# Side-chain replacements in a minibinder against a DUF4352 domain-containing protein

The starting design is a 64-residue minibinder whose β-sheet is modelled against a DUF4352 domain-containing protein from an uncultured bacterium. All structures and binding outcomes here come from computation, not measurement.

Target: MRTYLSLTALLTSTVVVAGCVGGSSNQPVRVPAGSDTSTTETTTTATTYAVGEEAAVGGITHTVVSVAQMDVIPASATLPEWEIIAEDTPAAEGFTWLHIIGEVTNDTKEPQTLTSTGVYVSDADDNQFEVSTDTTIYVDSDKSPIYISLQPTQTIEWDGYFQVPADAEDLVLVGNDLSFLPEGEVRIDLGL

Starting design: QIRRFRLESTTILPLDENSLMYIWTVRNEEGKPYALIYYYKDGEKVLIIIDLDTGEIETKRRPQ

Backbone model:
Amino acid sequence: MRTYLSLTALLTSTVVVAGCVGGSSNQPVRVPAGSDTSTTETTTTATTYAVGEEAAVGGITHTVVSVAQMDVIPASATLPEWEIIAEDTPAAEGFTWLHIIGEVTNDTKEPQTLTSTGVYVSDADDNQFEVSTDTTIYVDSDKSPIYISLQPTQTIEWDGYFQVPADAEDLVLVGNDLSFLPEGEVRIDLGL
Amino acid sequence: QIRRFRLESTTILPLDENSLMYIWTVRNEEGKPYALIYYYKDGEKVLIIIDLDTGEIETKRRPQ
């Protein structure tokens, strides 16, 4: 039965629709310490926001509305107009679920698209944990941060589950400017 | 009435340039396999339920 989980992981990586954003120039100075030492610059000097604070980058505003940690996503009536309940979904061994509700506002003059690389969870080692596609049955499909179109001035609430190592530390939500090659990002401490 | 399913896999495919199709492989309480196909298109929510043992197909539609 575990065979199906590995197939899902492979398919998840093929759904990212990255070609919907433009703009690529105003890159902050993120000198990779390539060789190296991290003594030249530290991204930790940038402001880290808290849950409930608006964090703006490149005309995009990110807010984390709520965070809940759970080892098992409980059964819920996620398709109630169809009289369907999805049963419990435990996190994999050594992992836990983060249920994150966020908001994104597009204050640019052009349409933008929120995808799974536009918001993600990061840990102390800069591992990137993208929204789980395996859990889309638990969320309203138009609120999943896999693909959300944002017109200028529009604010959208998004809803997603992220699977992270149970012992992960310093978990933040990372939100970027939604451009095709992101030029900046904000970090929001998840308070865990 | 209420159907309870355990999720086994999810596949997400583009439906068109602005929408997605979700395919969930699930099992009911008796362990029987189903596919649930869900999308929103042209003001209509569509759920297709396929019994994977028999091939029987049930299609449900709801307005937005």
């Amino acid at each position: 039965m575990r065979t199906y989980l590995s197939l899902t992981a492979l398919l998840t990586s093929t759904v990212v629709v990255a070609g919907c954003v433009g703009g690529s120039s105003n890159q902050p100075v993120r000198v990779p310490a390539g060789s190296d030492t991290s003594t030249t610059e530290t991204t930790t000097t940038a402001t880290t926001y808290a849950v409930g604070e608006e964090a703006a980058v490149g005309g995009i505003t990110h807010t984390v509305v709520s965070v809940a940690q759970m080892d098992v996503i409980p059964a819920s009536a996620t398709l109630p107009e169809w009289e369907i309940i999805a049963e419990d979904t435990p996190a994999a061994e050594g992992f836990t679920w983060l249920h994150i509700i966020g908001e994104v506002t597009n204050d640019t003059k052009e349409p933008q698209t929120l995808t799974s690389t536009g918001v993600y969870v990061s840990d102390a080692d800069d591992n990137q944990f993208e929204v789980s596609t395996d859990t889309t049955i638990y969320v309203d499909s138009d609120k999943s941060p896999i693909y959300i179109s944002l017109q200028p001035t529009q604010t959208i609430e998004w809803d997603g589950y992220f699977q992270v190592p149970a012992d992960a530390e310093d978990l933040v939500l990372v939100g970027n400017d939604l451009s095709f090659l992101p030029e900046g990002e904000v970090r929001i401490d998840l308070g865990l | 009435q209420i159907r309870r399913f355990r999720l086994e896999s999810t596949t997400i495919l583009p439906l068109d340039e602005n929408s997605l199709m979700y395919i969930w492989t699930v099992r009911n309480e008796e362990g029987k396999p189903y596919a649930l196909i869900y999308y929103y298109k042209d003001g209509e929510k569509v759920l297709i339920i396929i019994d994977l043992d028999t091939g029987e197909i049930e299609t449900k539609r709801r307005p937005q």

The binder's first strand pairs with the target backbone at E83, I85 and E87. The rest of the sheet covers target W82 and parts of the stretch from T133 to Y147. Each variant is built on and compared with the working design, the best so far. Replacements always refer to the binder.

## 1. R4Y/F5L/L20A/L36W

Binder R4, F5 and L20 rest on target I85, I84 and Y147, respectively, while binder L36 only grazes target I84 and I137. The calculation strongly disfavors this variant and finds no reliable placement. Lost packing or crowding by tryptophan could be responsible.

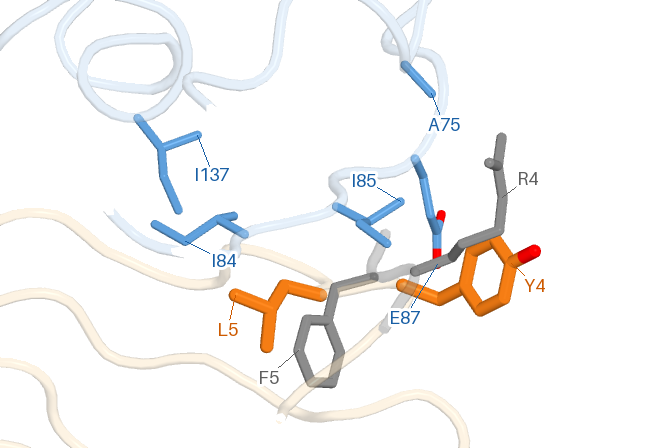
F5L and R4Y near target I84, I85 and E87, with old side chains gray, new ones orange and target residues blue. The close-ups each come from a single predicted structure, whose polar contacts are dashed; the text goes by what most predictions agree on, which may be fewer bonds.

## 2. F5R/L7Y

Binder F5 lies against target I84 within the paired strand, and binder L7 touches target D134. The variant is predicted to bind much worse, with no dependable pose. Arginine may be ill suited to the nonpolar contact, although the tyrosine could also interfere.

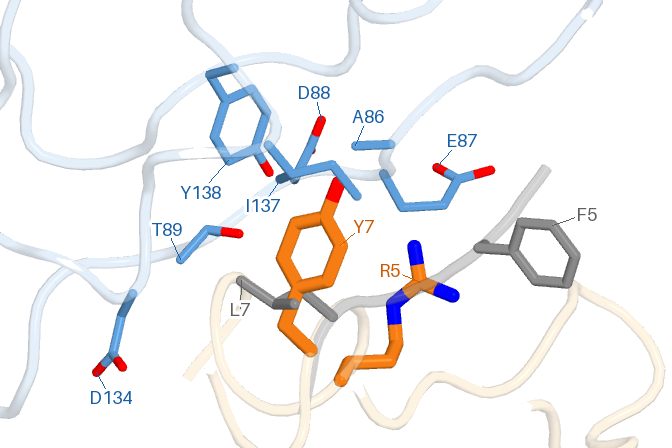
F5R and L7Y laid onto the earlier pose, near target E87, D134 and I137.

## 3. I12D/R27A

Binder I12 sits against target T133 and I146, whereas binder R27 has no persistent partner. The result is a far poorer predicted binder whose position is uncertain. Placing a carboxylate against isoleucine is a plausible cause.

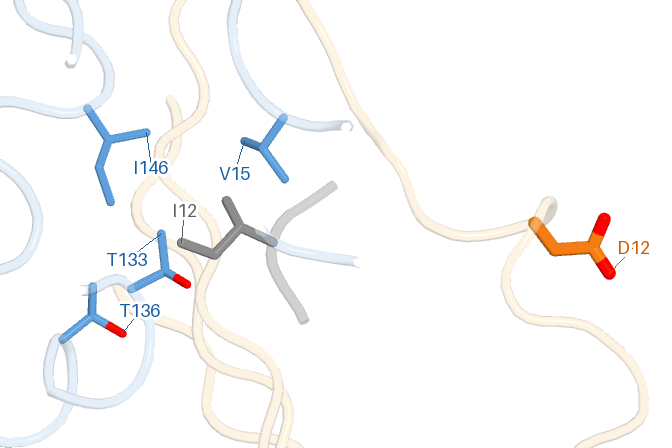
I12D laid onto the earlier pose, near target T133 and I146.

## 4. W24M/K60V

Binder W24 covers target T136 and I137 and hydrogen-bonds to the threonine; binder K60 leans on target W82. These replacements are predicted to diminish binding, and no convincing pose emerges. Methionine lacks the ring and its hydrogen-bond donor, while valine has less reach than lysine, so either could matter.

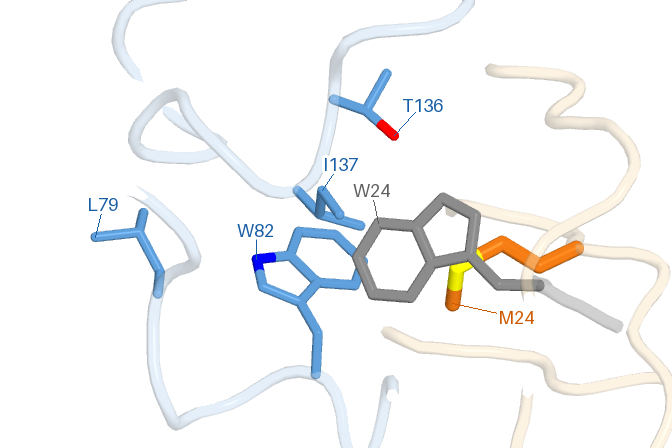
W24M near target L79, T136 and I137.

## 5. R3K

Binder R3 forms backbone hydrogen bonds with target E83 and I85. Predicted binding is essentially unchanged, and the starting design is retained. Lysine keeps the pairing and the charge, which probably explains the tolerance, although binder T10 loses its hydrogen bond to target T133.

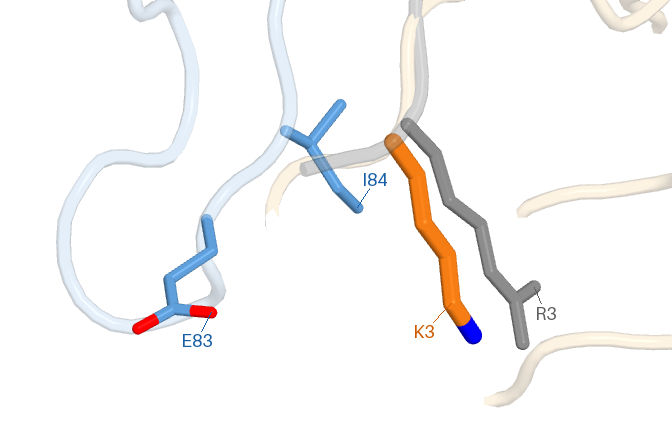
R3K near target E83 and I84.

## 6. F5V/Y40K

Binder F5 contacts target I84 and pairs with target I85 and E87, while binder Y40 makes no lasting contact. The calculation favors this variant, which becomes the working design. Valine preserves the contacts at position 5. Binder K40 forms salt bridges with target D140 and D142 and a hydrogen bond to target S141. Matching this acidic loop's charge likely outweighs the loss of binder Y22's hydrogen bond to it.

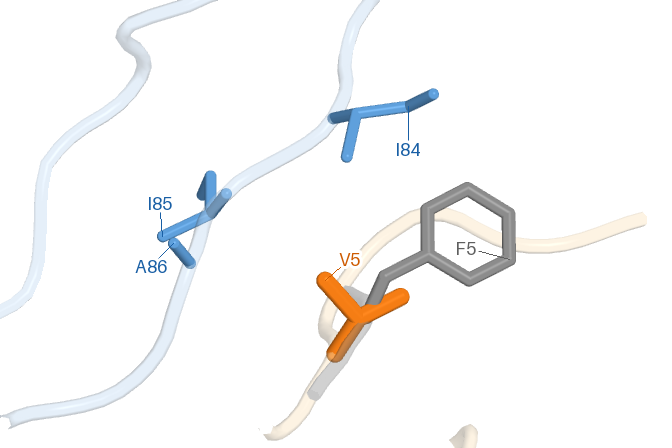
F5V near target I84, I85 and A86.

## 7. I23M/W24L

Binder I23 has no regular partner, while binder W24 touches target L79, T136 and I137 and hydrogen-bonds to T136. The variant is predicted to bind worse. Binder M23 remains unengaged, and L24 retains only the contact with target I137. As in variant 4, position 24 seems to need a ring bearing a hydrogen-bond donor.

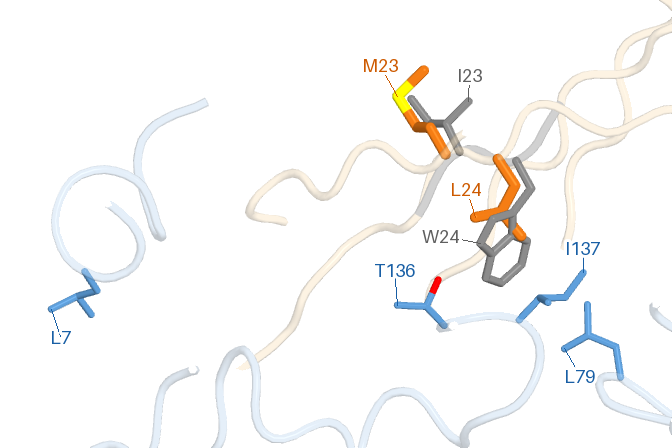
W24L and I23M with target L79, T136 and I137.

## 8. Y22F/L47A

Binder Y22 lies over target T136 and S141, and binder L47 meets target W82. Together the replacements are predicted to diminish binding sharply. Both new residues keep the same partners, so the contacts do not explain the drop. Alanine may simply cover too little of the tryptophan, though the missing hydroxyl could also contribute.

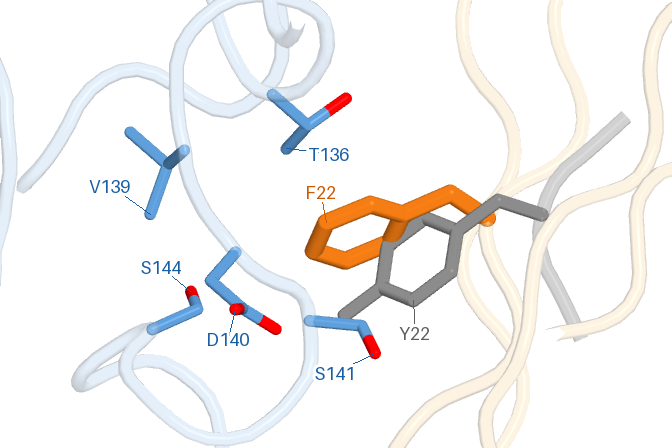
Y22F near target T136, S141 and S144.

## 9. E17V/L47M

The backbone of binder E17 hydrogen-bonds to target Y147, and binder L47 rests on target W82. This variant is heavily disfavored by the calculation and has no trustworthy pose. Valine might distort the binder's loop, or flexible methionine might pack less firmly; the effects cannot be separated.

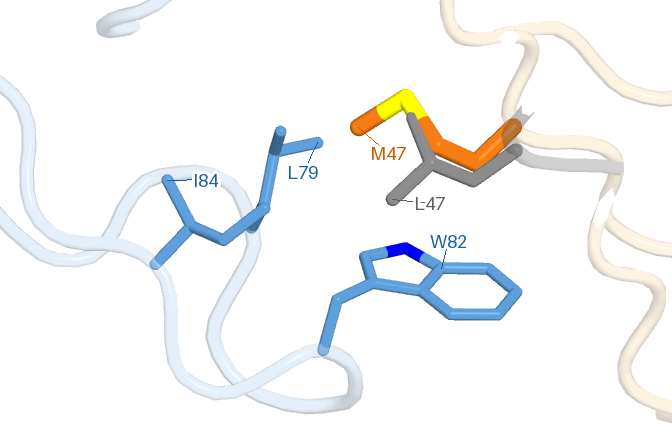
L47M laid onto the earlier pose, near target L79, W82 and I84.

## 10. V5F

Binder V5 touches target I84 and pairs with target I85 and E87. Restoring phenylalanine is predicted to boost binding, and it is carried forward. The partners are unchanged, but the ring probably covers the isoleucine more fully. Binder T10 and K60 gain polar contacts with target D134 and E83, respectively, while binder K40 releases target D140. The working design now differs from the start only by Y40K, which credits that replacement with the gain in variant 6.

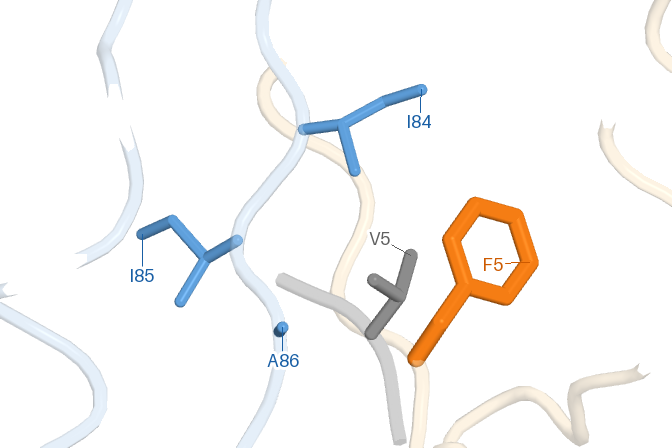
V5F near target I84, I85 and A86.

## 11. R3Y/T10L/Y22N/R61Y

Binder R3 pairs with the target strand, and binder T10 contacts target T133 and hydrogen-bonds to D134. Binder Y22 covers target T136 and S141, while binder R61 just brushes target W82. The variant is a much poorer predicted binder, without a settled placement. Removing the threonine hydroxyl or the ring at position 22 may be costly.

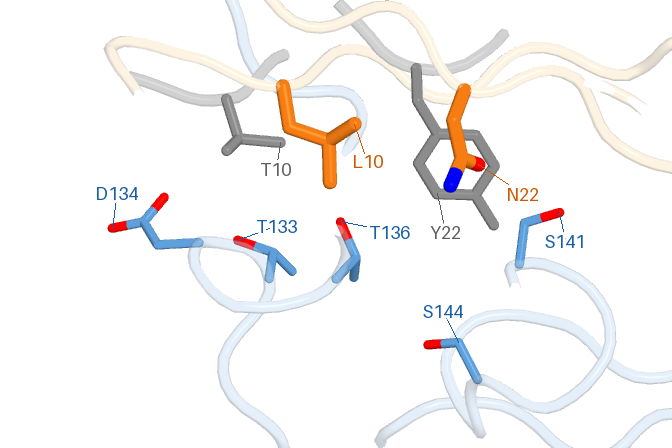
T10L and Y22N near target T133, D134, T136 and S141.

## 12. R3Y/W24Y/Y38K/L47W

Binder R3 pairs with target E83 and I85, and binder W24 engages target T136 and I137. Binder Y38 touches target W82 and S141, and binder L47 also meets W82. This combination is predicted to bind far better and becomes the working design.

Binder Y3 and W47 both add packing against target I84, with W47 still on target W82. Binder Y24 hydrogen-bonds to the backbone of target T136 and I137, and binder K38 to that of target T136 and V139. Binder R6 gains a salt bridge with target E87, while those to target E81 and E83 disappear. Broader nonpolar cover and donors for exposed backbone probably act together, but no replacement is isolated. Evidently R3Y, shared with variant 11, is not harmful in every setting.

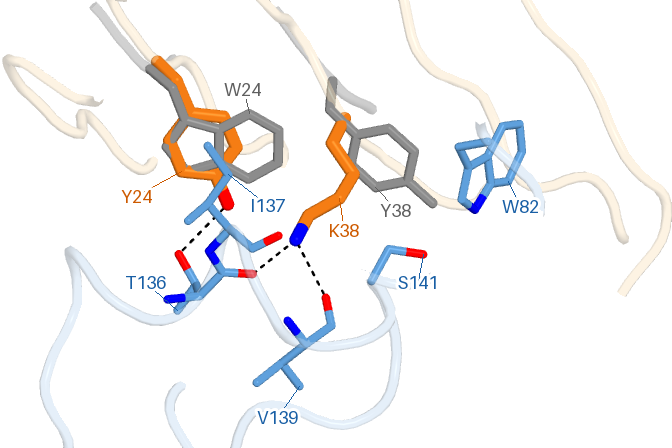
W24Y and Y38K near target T136, I137, V139 and S141.

## 13. Y3R/R4G

Binder Y3 pairs with the target strand and covers target I84, while binder R4 rests on target I85. The calculation disfavors the variant by a wide margin. Binder R3 has no stable contact, and G4 now makes the backbone bond to target I85. The pairing appears to slip, perhaps because glycine favors strands poorly and the tyrosine packing is gone.

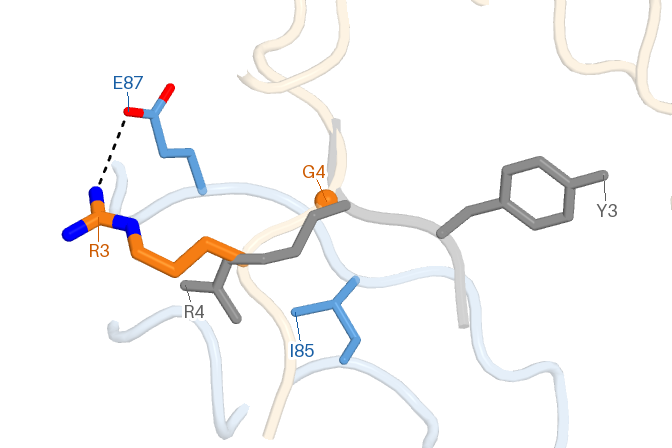
Y3R and R4G near target I85 and E87, with the old binder laid onto the new pose.

## 14. Y3R/L15H/K38L/W47L

Binder Y3 and W47 flank target I84, binder K38 bonds to the backbone of target T136 and V139, and binder L15 has no consistent partner. The variant is predicted to bind much worse. Binder H15 stays unengaged, R3 and L47 lose target I84, and L38 touches target W82 but cannot donate side-chain hydrogen bonds. Both packing and polar losses likely contribute.

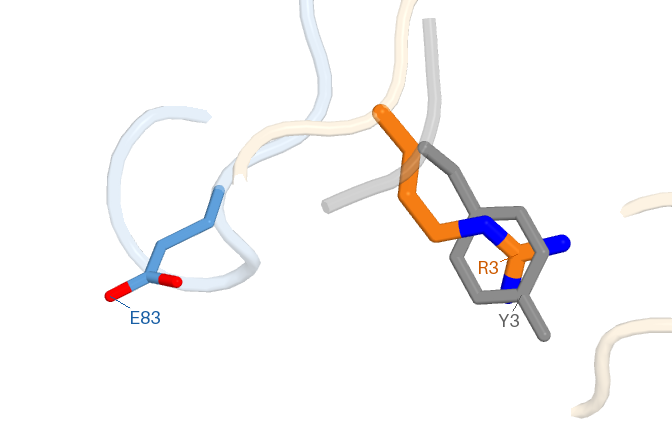
Y3R near target E83, with the old binder laid onto the new pose.

## 15. Y3R/K40P/W47L/K60L

Binder Y3 and W47 contact target I84, binder K40 forms a salt bridge with target D142, and binder K60 hydrogen-bonds to the backbone of target W82. These replacements are predicted to diminish binding greatly. The pose shifts, and all those interactions are lost, although binder L47 and L60 still touch target W82. Proline may also disrupt its strand.

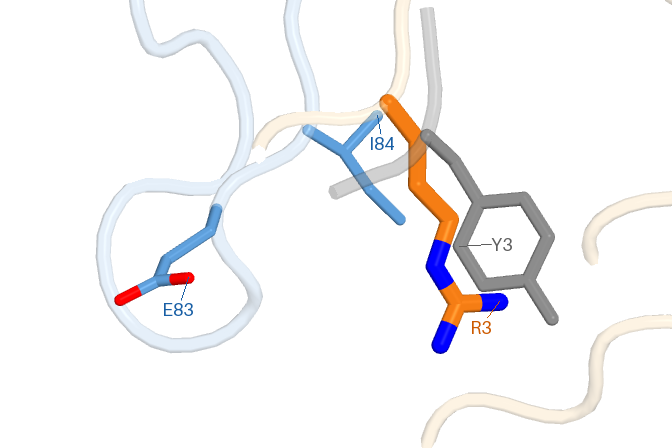
Y3R near target E83 and I84, with the old binder laid onto the new pose.

## Final design and target preferences

Variant 12 is the best overall. It carries R3Y/W24Y/Y38K/Y40K/L47W, has a confidently modelled interface and is predicted to bind far better than the start.

Final design: QIYRFRLESTTILPLDENSLMYIYTVRNEEGKPYALIKYKKDGEKVWIIIDLDTGEIETKRRPQ

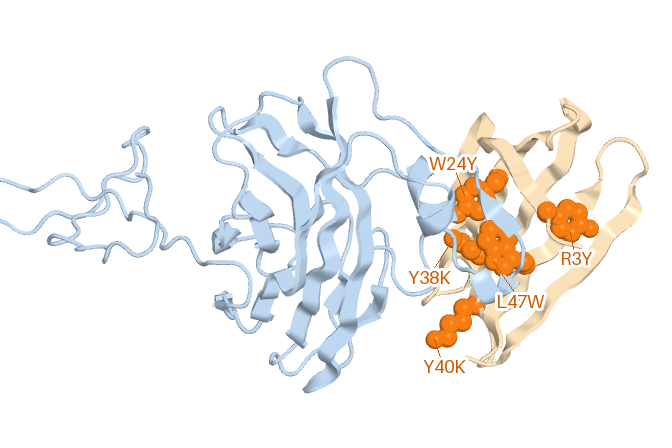
The final complex, with the target pale blue, the binder pale orange and side chains that differ from the start as orange spheres.

The predictions favor a binder strand paired with target E83, I85 and E87, with aromatics at binder positions 3, 5 and 47 covering target I84 and W82. Near target T136 to V139, they favor hydrogen-bond donors: tyrosine at binder position 24 and lysine at 38. Lysine at binder position 40 suits the acidic loop around target D142. Binder T10, I12, L20, Y22 and K60 complete the surface and appear worth keeping.

The calculation disfavors variants with glycine or proline in the contacting strands, charge at binder position 5 or 12, aliphatic residues at 24, or smaller side chains against target W82. Only Y40K and phenylalanine over valine at position 5 are individually supported as gains; the other preferences are inferred from combined replacements.